Interviewer: What surface of the target does this nanobody cover?

Designer: The target is a DUF4325 domain-containing protein from Bacteroidales, possibly just one domain of it. The binder covers a patch of helices and loops, where aromatic and aliphatic side chains lie beside charged ones. Both the structures and the shifts in binding come from computation, with nothing measured.

Interviewer: The target sequence is MQTLLLADLIGTELQSRTEAKRILTYISSSTYEKDIVIDFQGVMFISRSFADEFCEITEQHKLTHTIDVINKNEYVETVLDIVLRNRYQPKNVPDTGETKTFRDMDSLSEFLLTI

The starting nanobody, numbered sequentially along its chain, is QVQLQESGGGLVQPGGSLRLSCAASGSFSSIFNAGWYRQDPGKGRELVALILINGVTNYAGSVKGRFTISRDNAKNTVYLEMSSLKPEDTAVYYCNAEAILGRDDDEFFWGQGTQVTVSS

Computed backbone of the complex, before any changes:
Amino acid sequence: MQTLLLADLIGTELQSRTEAKRILTYISSSTYEKDIVIDFQGVMFISRSFADEFCEITEQHKLTHTIDVINKNEYVETVLDIVLRNRYQPKNVPDTGETKTFRDMDSLSEFLLTI
Amino acid sequence: QVQLQESGGGLVQPGGSLRLSCAASGSFSSIFNAGWYRQDPGKGRELVALILINGVTNYAGSVKGRFTISRDNAKNTVYLEMSSLKPEDTAVYYCNAEAILGRDDDEFFWGQGTQVTVSS
């Protein structure tokens, strides 16, 4: 099990996709470590851009690692929730493009949660 | 692009109150998050308070219970209500906002700063 304490490894205010990509370097350097814990203790702030890249990185590694995320404060948790919900809908909602059937109803629900 | 204009700073006695305002103007879809930072001469900027688009807030421990951040989305304005002010609250206060511009990355914008001085 490898624990990545983000406040020590990166900082307490995480603002960019570049900062999020530093998490990837730590994951990649631990090729045999299946259990990764990402620890937000001491992290006061994350940006929308950081959160989006963070979600992309964790999605890409779901099949090769068990990734647990701990110690999010309410602000950080809310940003991640907003970003995660938008990743499942925004690519189709703004353009009224093709969507999955159940996704149309879910898309409305998720939109209401992001405002 | 996006401009942030702070106002409401000034000189106040210990125990006094001030209200800072940060008005956003320009071209943007929305302000995802906004906050107040403060800076003493020769030091880095310190986070004071944050507010998300949905109203969730976070405060530095040193101001929790004394400061309140709020936003008025109709006016694109963020406020910092400061009460029980102490000499250690003396600083230049900066507004910061993450604006959604419809690009891959959001951009962060800073105001010019407003001086708050707490002195007897």

What happens when F32D and T57N go into the binder together?

Designer: Phe32 in CDR1 rests against the target's Arg48, Val79 and Ile82, while Thr57 in CDR2 grazes its Tyr75. The mutant is predicted to bind far more weakly, with no reliable placement on the target. A carboxylate probably suits that greasy patch poorly, though the substitutions cannot be separated.

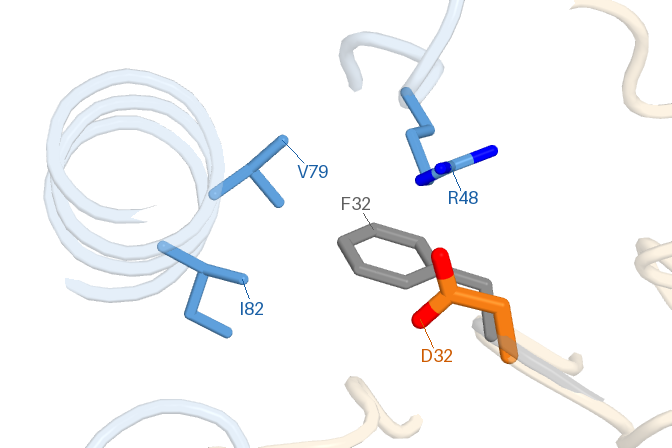
F32D beside Arg48, Val79 and Ile82, with the old side chain gray, the new one orange and target residues blue. These views use one predicted model apiece and draw its polar contacts as dashes; the text goes by what most predictions agree on, which may be fewer bonds.

Interviewer: What about F32W with D106Q?

Designer: Along with the same phenylalanine, this replaces Asp106 in CDR3, which forms a salt bridge with the target's Arg48. The predicted effect is strongly negative, and the binding pose becomes uncertain. Tryptophan may be too bulky, but either substitution could be responsible.

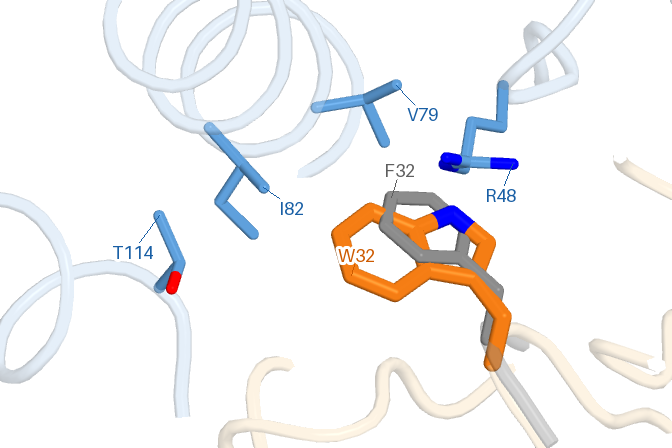
F32W with the target's Arg48, Val79 and Ile82.

Interviewer: And D106F alone, at that salt bridge?

Designer: The modelled interface improves, making this the current lead. Phe106 lies against the target's Arg48, and the binder's Glu98 gains a hydrogen bond to the target's Ser49 backbone, although binder Ile100 loosens its contact with Arg48. An aromatic ring can pair well with arginine, which may explain why the salt bridge is dispensable.

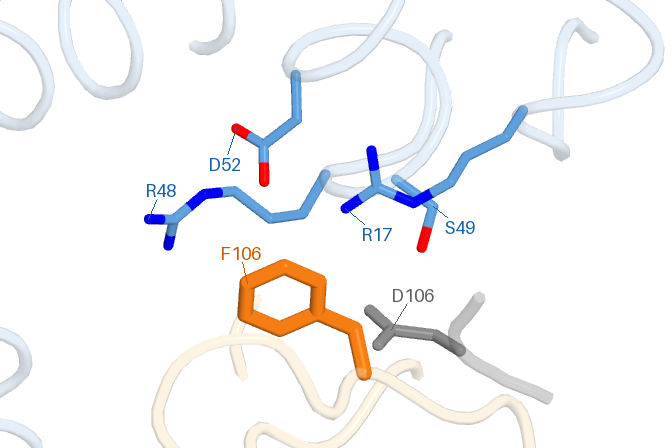
D106F with the target's Arg17, Arg48 and Ser49.

Interviewer: How does the current lead take N54R, E98R and F106M?

Designer: Asn54 in CDR2 brushes the target's Thr78. In CDR3, Glu98 hydrogen-bonds to the backbone of the target's Arg48 and Ser49, and Phe106 leans on Arg48. The modelled interface deteriorates sharply, leaving no dependable pose. Arginine at 98 would plausibly lose those bonds and repel Arg48, but its share is unknown.

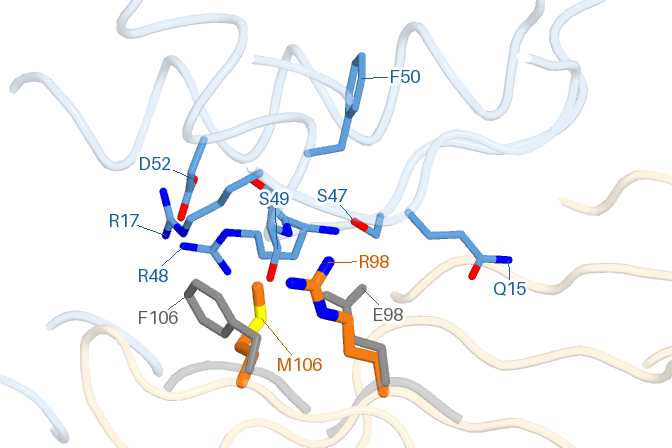
E98R and F106M near the target's Ser47, Arg48 and Ser49.

Interviewer: What does F32K with N58L do?

Designer: Phe32 has its hydrophobic contacts, and Asn58 in CDR2 hydrogen-bonds to the target's Met44 backbone while touching Tyr75. The pair is expected to reduce affinity greatly, and no convincing complex emerges. Lysine would bring positive charge near Arg48, and leucine cannot make that hydrogen bond. Both may matter.

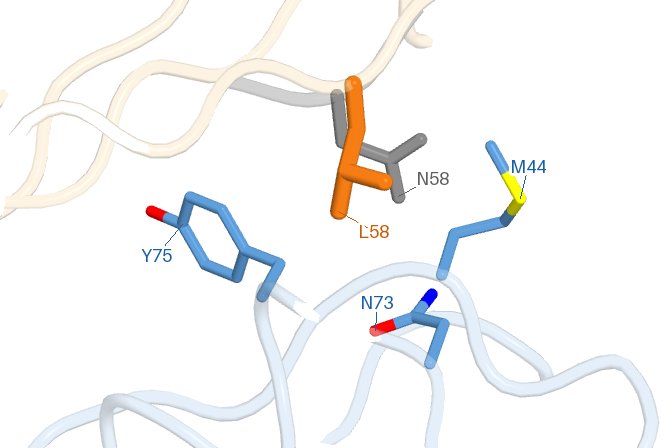
N58L with the target's Met44, Asn73 and Tyr75.

Interviewer: And N54L by itself?

Designer: Asn54 only skims the target's Thr78. The substitution is predicted to weaken binding severely, with the nanobody's position left in doubt. So faint an original contact does not explain this.

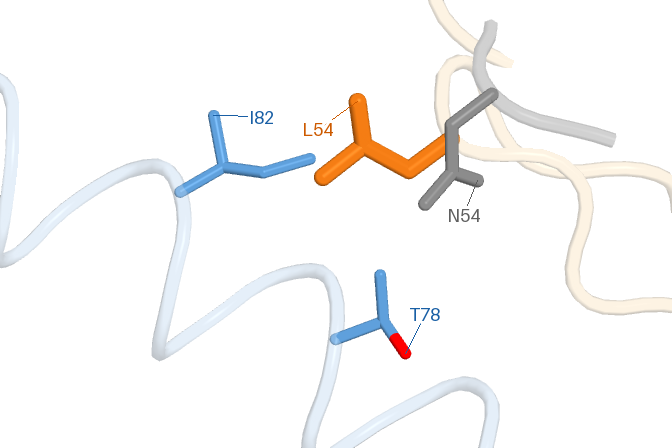
N54L with the target's Thr78 and Ile82.

Interviewer: What comes of F106R?

Designer: It removes the ring lying on the target's Arg48. The predicted effect is heavily negative, with no trustworthy pose. I infer repulsion between the arginines, since both aspartate and phenylalanine are accommodated here.

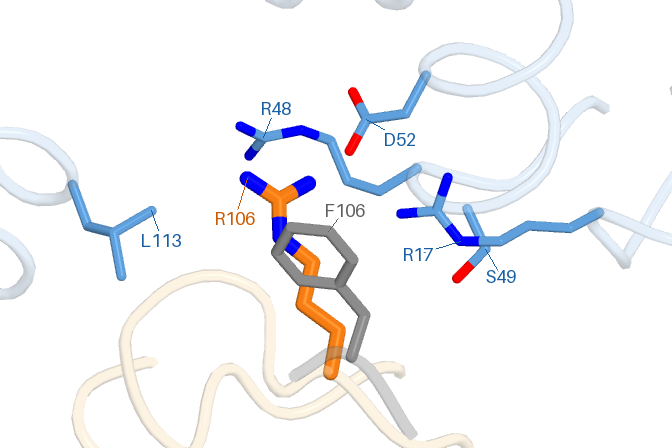
F106R near the target's Arg17, Arg48 and Asp52.

Interviewer: How about G102Y in CDR3?

Designer: Gly102 has no consistent contact with the target. This mutant is predicted to bind more weakly. Tyrosine finds no steady partner either, and a like-charge approach between binder Asp104 and target Asp52 disappears, so the contacts offer no explanation. Perhaps the loop needs glycine's flexibility.

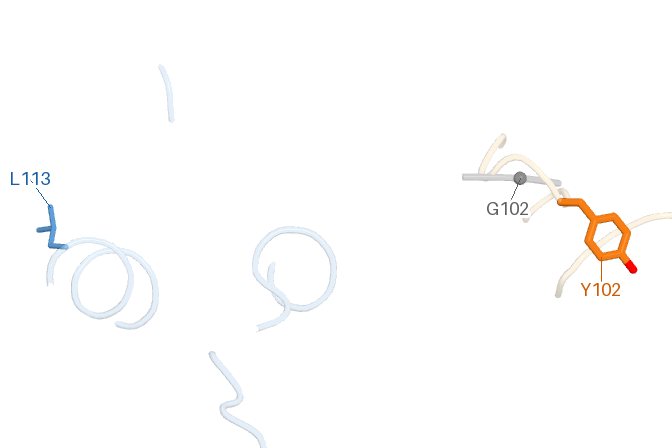
G102Y with the target's Leu113.

Interviewer: What if N33Y is paired with V56D?

Designer: Asn33 in CDR1 sits against the target's Phe45, and Val56 in CDR2 against its Glu74 and Tyr75. The modelled interface deteriorates badly, and the docking is unreliable. Tyrosine could crowd the site, or aspartate could repel Glu74.

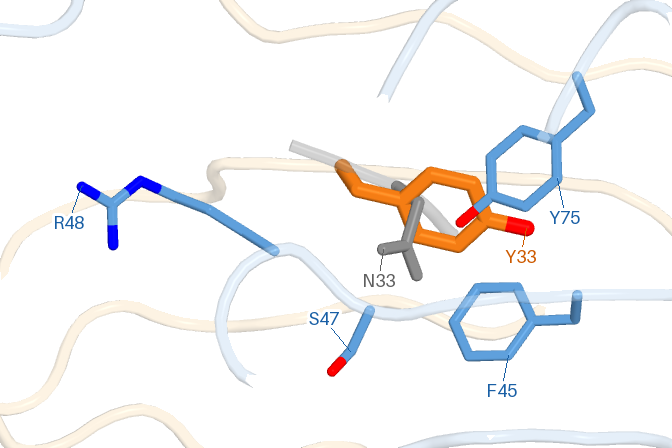
N33Y among the target's Phe45, Ser47, Arg48 and Tyr75.

Interviewer: And N58I alone?

Designer: This takes away the amide bonded to the target's Met44 backbone. It is expected to reduce affinity drastically, and no credible pose remains. With the leucine mutant, it suggests that a hydrocarbon side chain cannot replace that hydrogen bond.

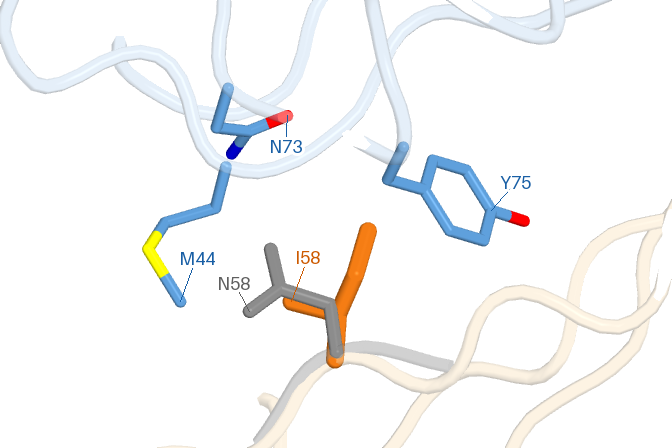
N58I with the target's Met44, Asn73 and Tyr75.

Interviewer: What about I51F, E98F and I100V together?

Designer: Ile51 in CDR2 and Ile100 in CDR3 lightly touch the target's Tyr75 and Arg48 respectively, while Glu98 bonds to the Arg48 and Ser49 backbone. The mutant is predicted to bind much more weakly, without a settled pose. Losing Glu98 is again a plausible cause, though it is not isolated.

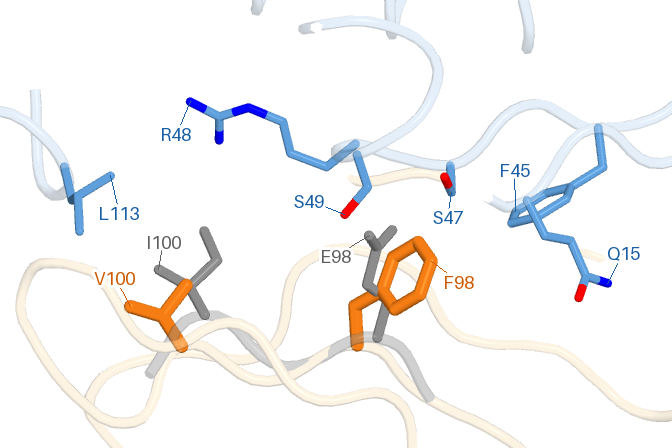
E98F and I100V near the target's Ser47, Arg48 and Ser49.

Interviewer: And I100V with F108N?

Designer: Ile100 has that faint contact, whereas Phe108 in CDR3 covers the target's Gln15, Phe45 and Ser47. The predicted effect is negative. Asn108 only just reaches Gln15, and Val100 grazes the target's Ile115. Losing the ring's broad coverage seems the likelier cause.

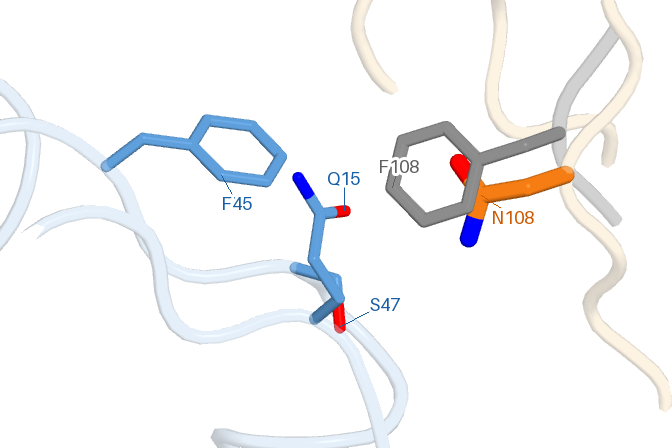
F108N with the target's Gln15, Phe45 and Ser47.

Interviewer: How do N33S, I100V and G102S fare?

Designer: Asn33 rests on the target's Phe45, Ile100 brushes Arg48, and Gly102 has no regular partner. Together they are predicted to weaken binding. Ser33 hardly reaches Phe45 and Tyr75, and neither Val100 nor Ser102 holds a contact. Thinner packing may outweigh a new hydrogen bond from binder Arg103 to the target's Lys91 backbone.

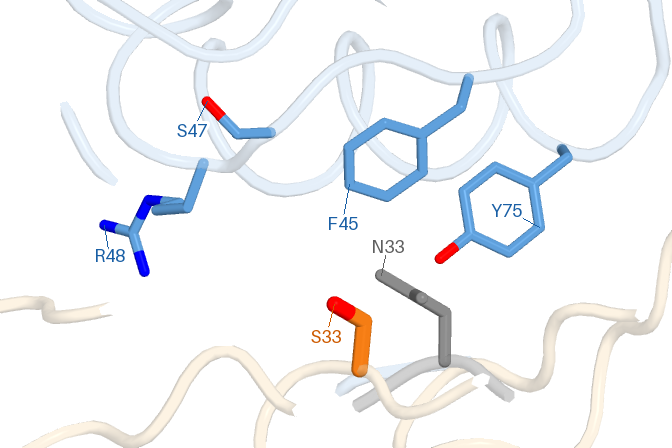
N33S among the target's Phe45, Ser47, Arg48 and Tyr75.

Interviewer: What happens with S30E, N33Q and N54L?

Designer: Ser30 in CDR1 has no lasting contact, Asn33 meets the target's Phe45, and Asn54 skims Thr78. The combination is expected to enhance affinity and becomes the current lead. Glu30 rests on the target's Phe111, and the longer Gln33 hydrogen-bonds to Tyr75 and the Ile46 backbone. Leu54 settles among the target's Ile82, Asp104, Met105 and Leu108, while binder Ile53 gains contact with Phe102 and Leu108. Because N54L alone fares so poorly, leucine apparently needs one or both companions to exploit this largely hydrophobic patch.

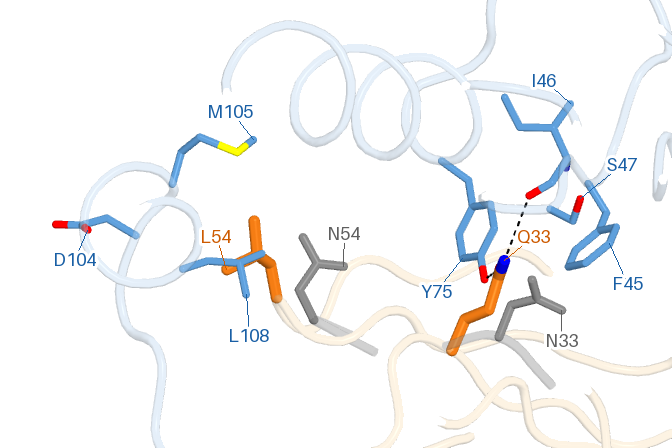
N33Q and N54L with the target's Ile46, Tyr75, Met105 and Leu108.

Interviewer: From there, what does Q33Y do?

Designer: It replaces the glutamine bonded to the target's Ile46 backbone and Tyr75. The modelled interface deteriorates greatly, with no well-defined pose. As in the earlier Tyr33 mutant, the ring is probably too large, and it cannot reproduce the amide's bonding geometry.

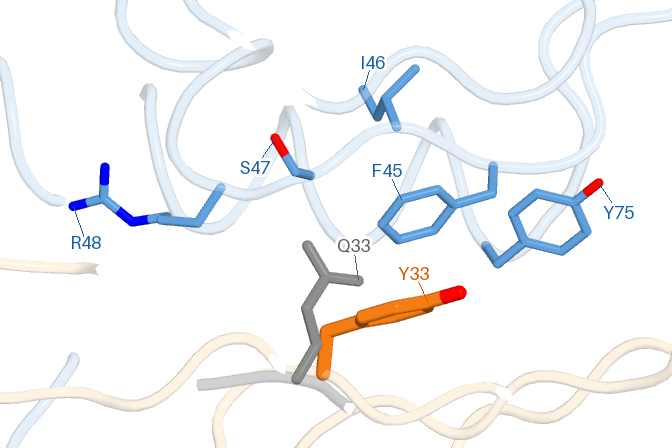
Q33Y with the target's Phe45, Ile46 and Tyr75.

Interviewer: And L54A?

Designer: Leu54 nestles against the target's Ile82, Asp104, Met105 and Leu108. The mutant is predicted to bind more weakly. Alanine makes only glancing contact with Thr78, Met105 and Leu108, and the binder's framework Asn73 loses its hydrogen bond to the target's Lys100 backbone. In this background, leucine's bulk appears useful.

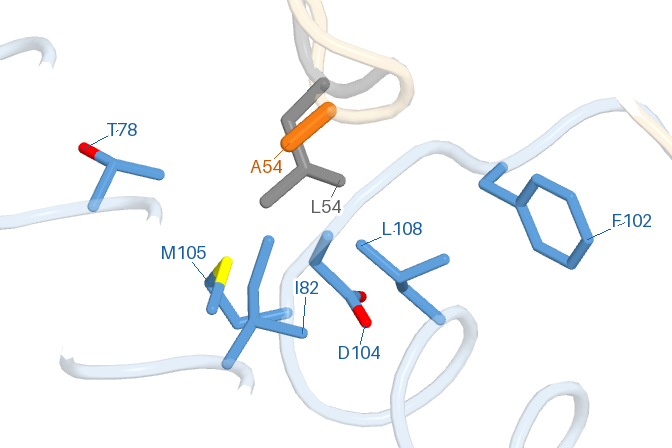
L54A near the target's Ile82, Met105 and Leu108.

Interviewer: What about L50R with F106S?

Designer: Leu50 in CDR2 lies on the target's Phe45 and Tyr75, and Phe106 on its Arg48. The pair is predicted to strengthen binding, so it becomes the current lead. Arg50 keeps both aromatic partners, and Ser106 hydrogen-bonds to Arg48. The binder's Ile100 and Gly102 backbone also engage Arg48, and its Leu47 meets Phe45 as its Gln33 and Phe108 withdraw from that ring. Serine may let CDR3 close around Arg48, but neither substitution can claim sole credit.

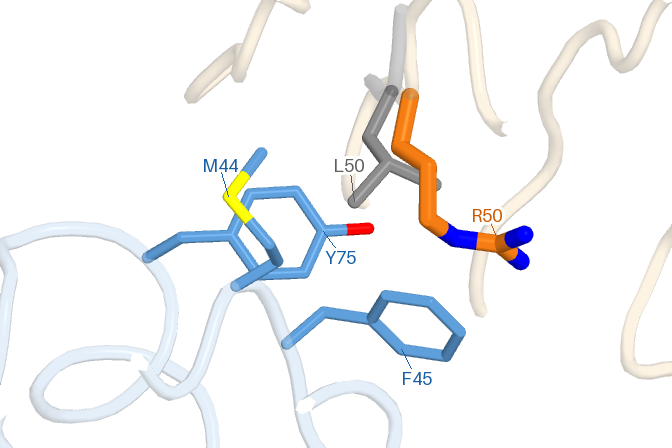
L50R with the target's Met44, Phe45 and Tyr75.

Interviewer: How does it respond to V56Y, I100V and D104R?

Designer: Val56 contacts the target's Glu74, Tyr75 and Thr78, Ile100 rests on Arg48, and Asp104 in CDR3 grazes Arg17. The predicted effect is strongly negative. Tyr56 hydrogen-bonds to Glu74, Val100 still meets Arg48, and Arg104 forms salt bridges with the target's Asp52 and Glu53. However, Arg104 also approaches the target's Arg17 and Arg87, and binder Tyr37 loses its hydrogen bond to Glu13. Repulsion and disturbed contacts elsewhere may outweigh the gains.

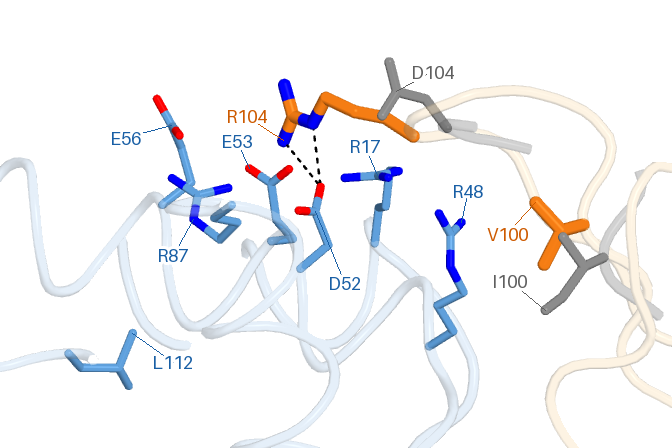
D104R and I100V near the target's Arg17, Arg48, Asp52, Glu53 and Arg87.

Interviewer: Which design is best overall?

Designer: The one carrying S30E, N33Q, L50R, N54L and D106S, the serine arriving by way of phenylalanine. It is predicted to bind far more tightly than the starting nanobody, with a confidently modelled interface.

Its sequence is QVQLQESGGGLVQPGGSLRLSCAASGSFSEIFQAGWYRQDPGKGRELVARILILGVTNYAGSVKGRFTISRDNAKNTVYLEMSSLKPEDTAVYYCNAEAILGRDDSEFFWGQGTQVTVSS

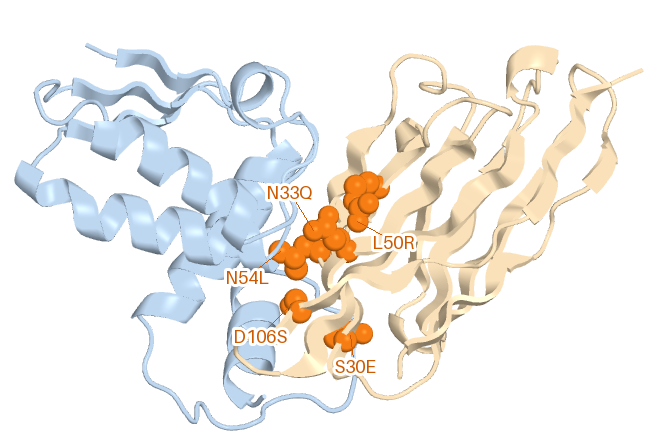
The whole final complex, with the target pale blue, the binder pale orange and side chains that differ from the start as orange spheres.

Interviewer: What does this target want from a binder?

Designer: The predictions favor surrounding the target's Arg48 with the binder's Phe32, Glu98, Ile100 and CDR3 backbone, plus a compatible partner at 106, either an aromatic ring or, alongside Arg50, serine. They favor amides at binder positions 33 and 58, where glutamine and asparagine reach the target's Ile46 and Met44 backbone. Arg50 lies on the target's Phe45 and Tyr75, and Phe108 covers its Gln15 and Ser47. Hydrophobic side chains at binder positions 52, 53, 54 and 56 cover the surface from Tyr75 and Ile82 across to Phe102 and Leu108, with Leu54 favored only in the company of Glu30 and Gln33.

They disfavor arginine at binder position 106, tyrosine at 33 or 102, and isoleucine at 58. Replacing Phe32, Glu98 or Phe108, or putting arginine at 104, also looks risky, although that evidence comes only from combined substitutions.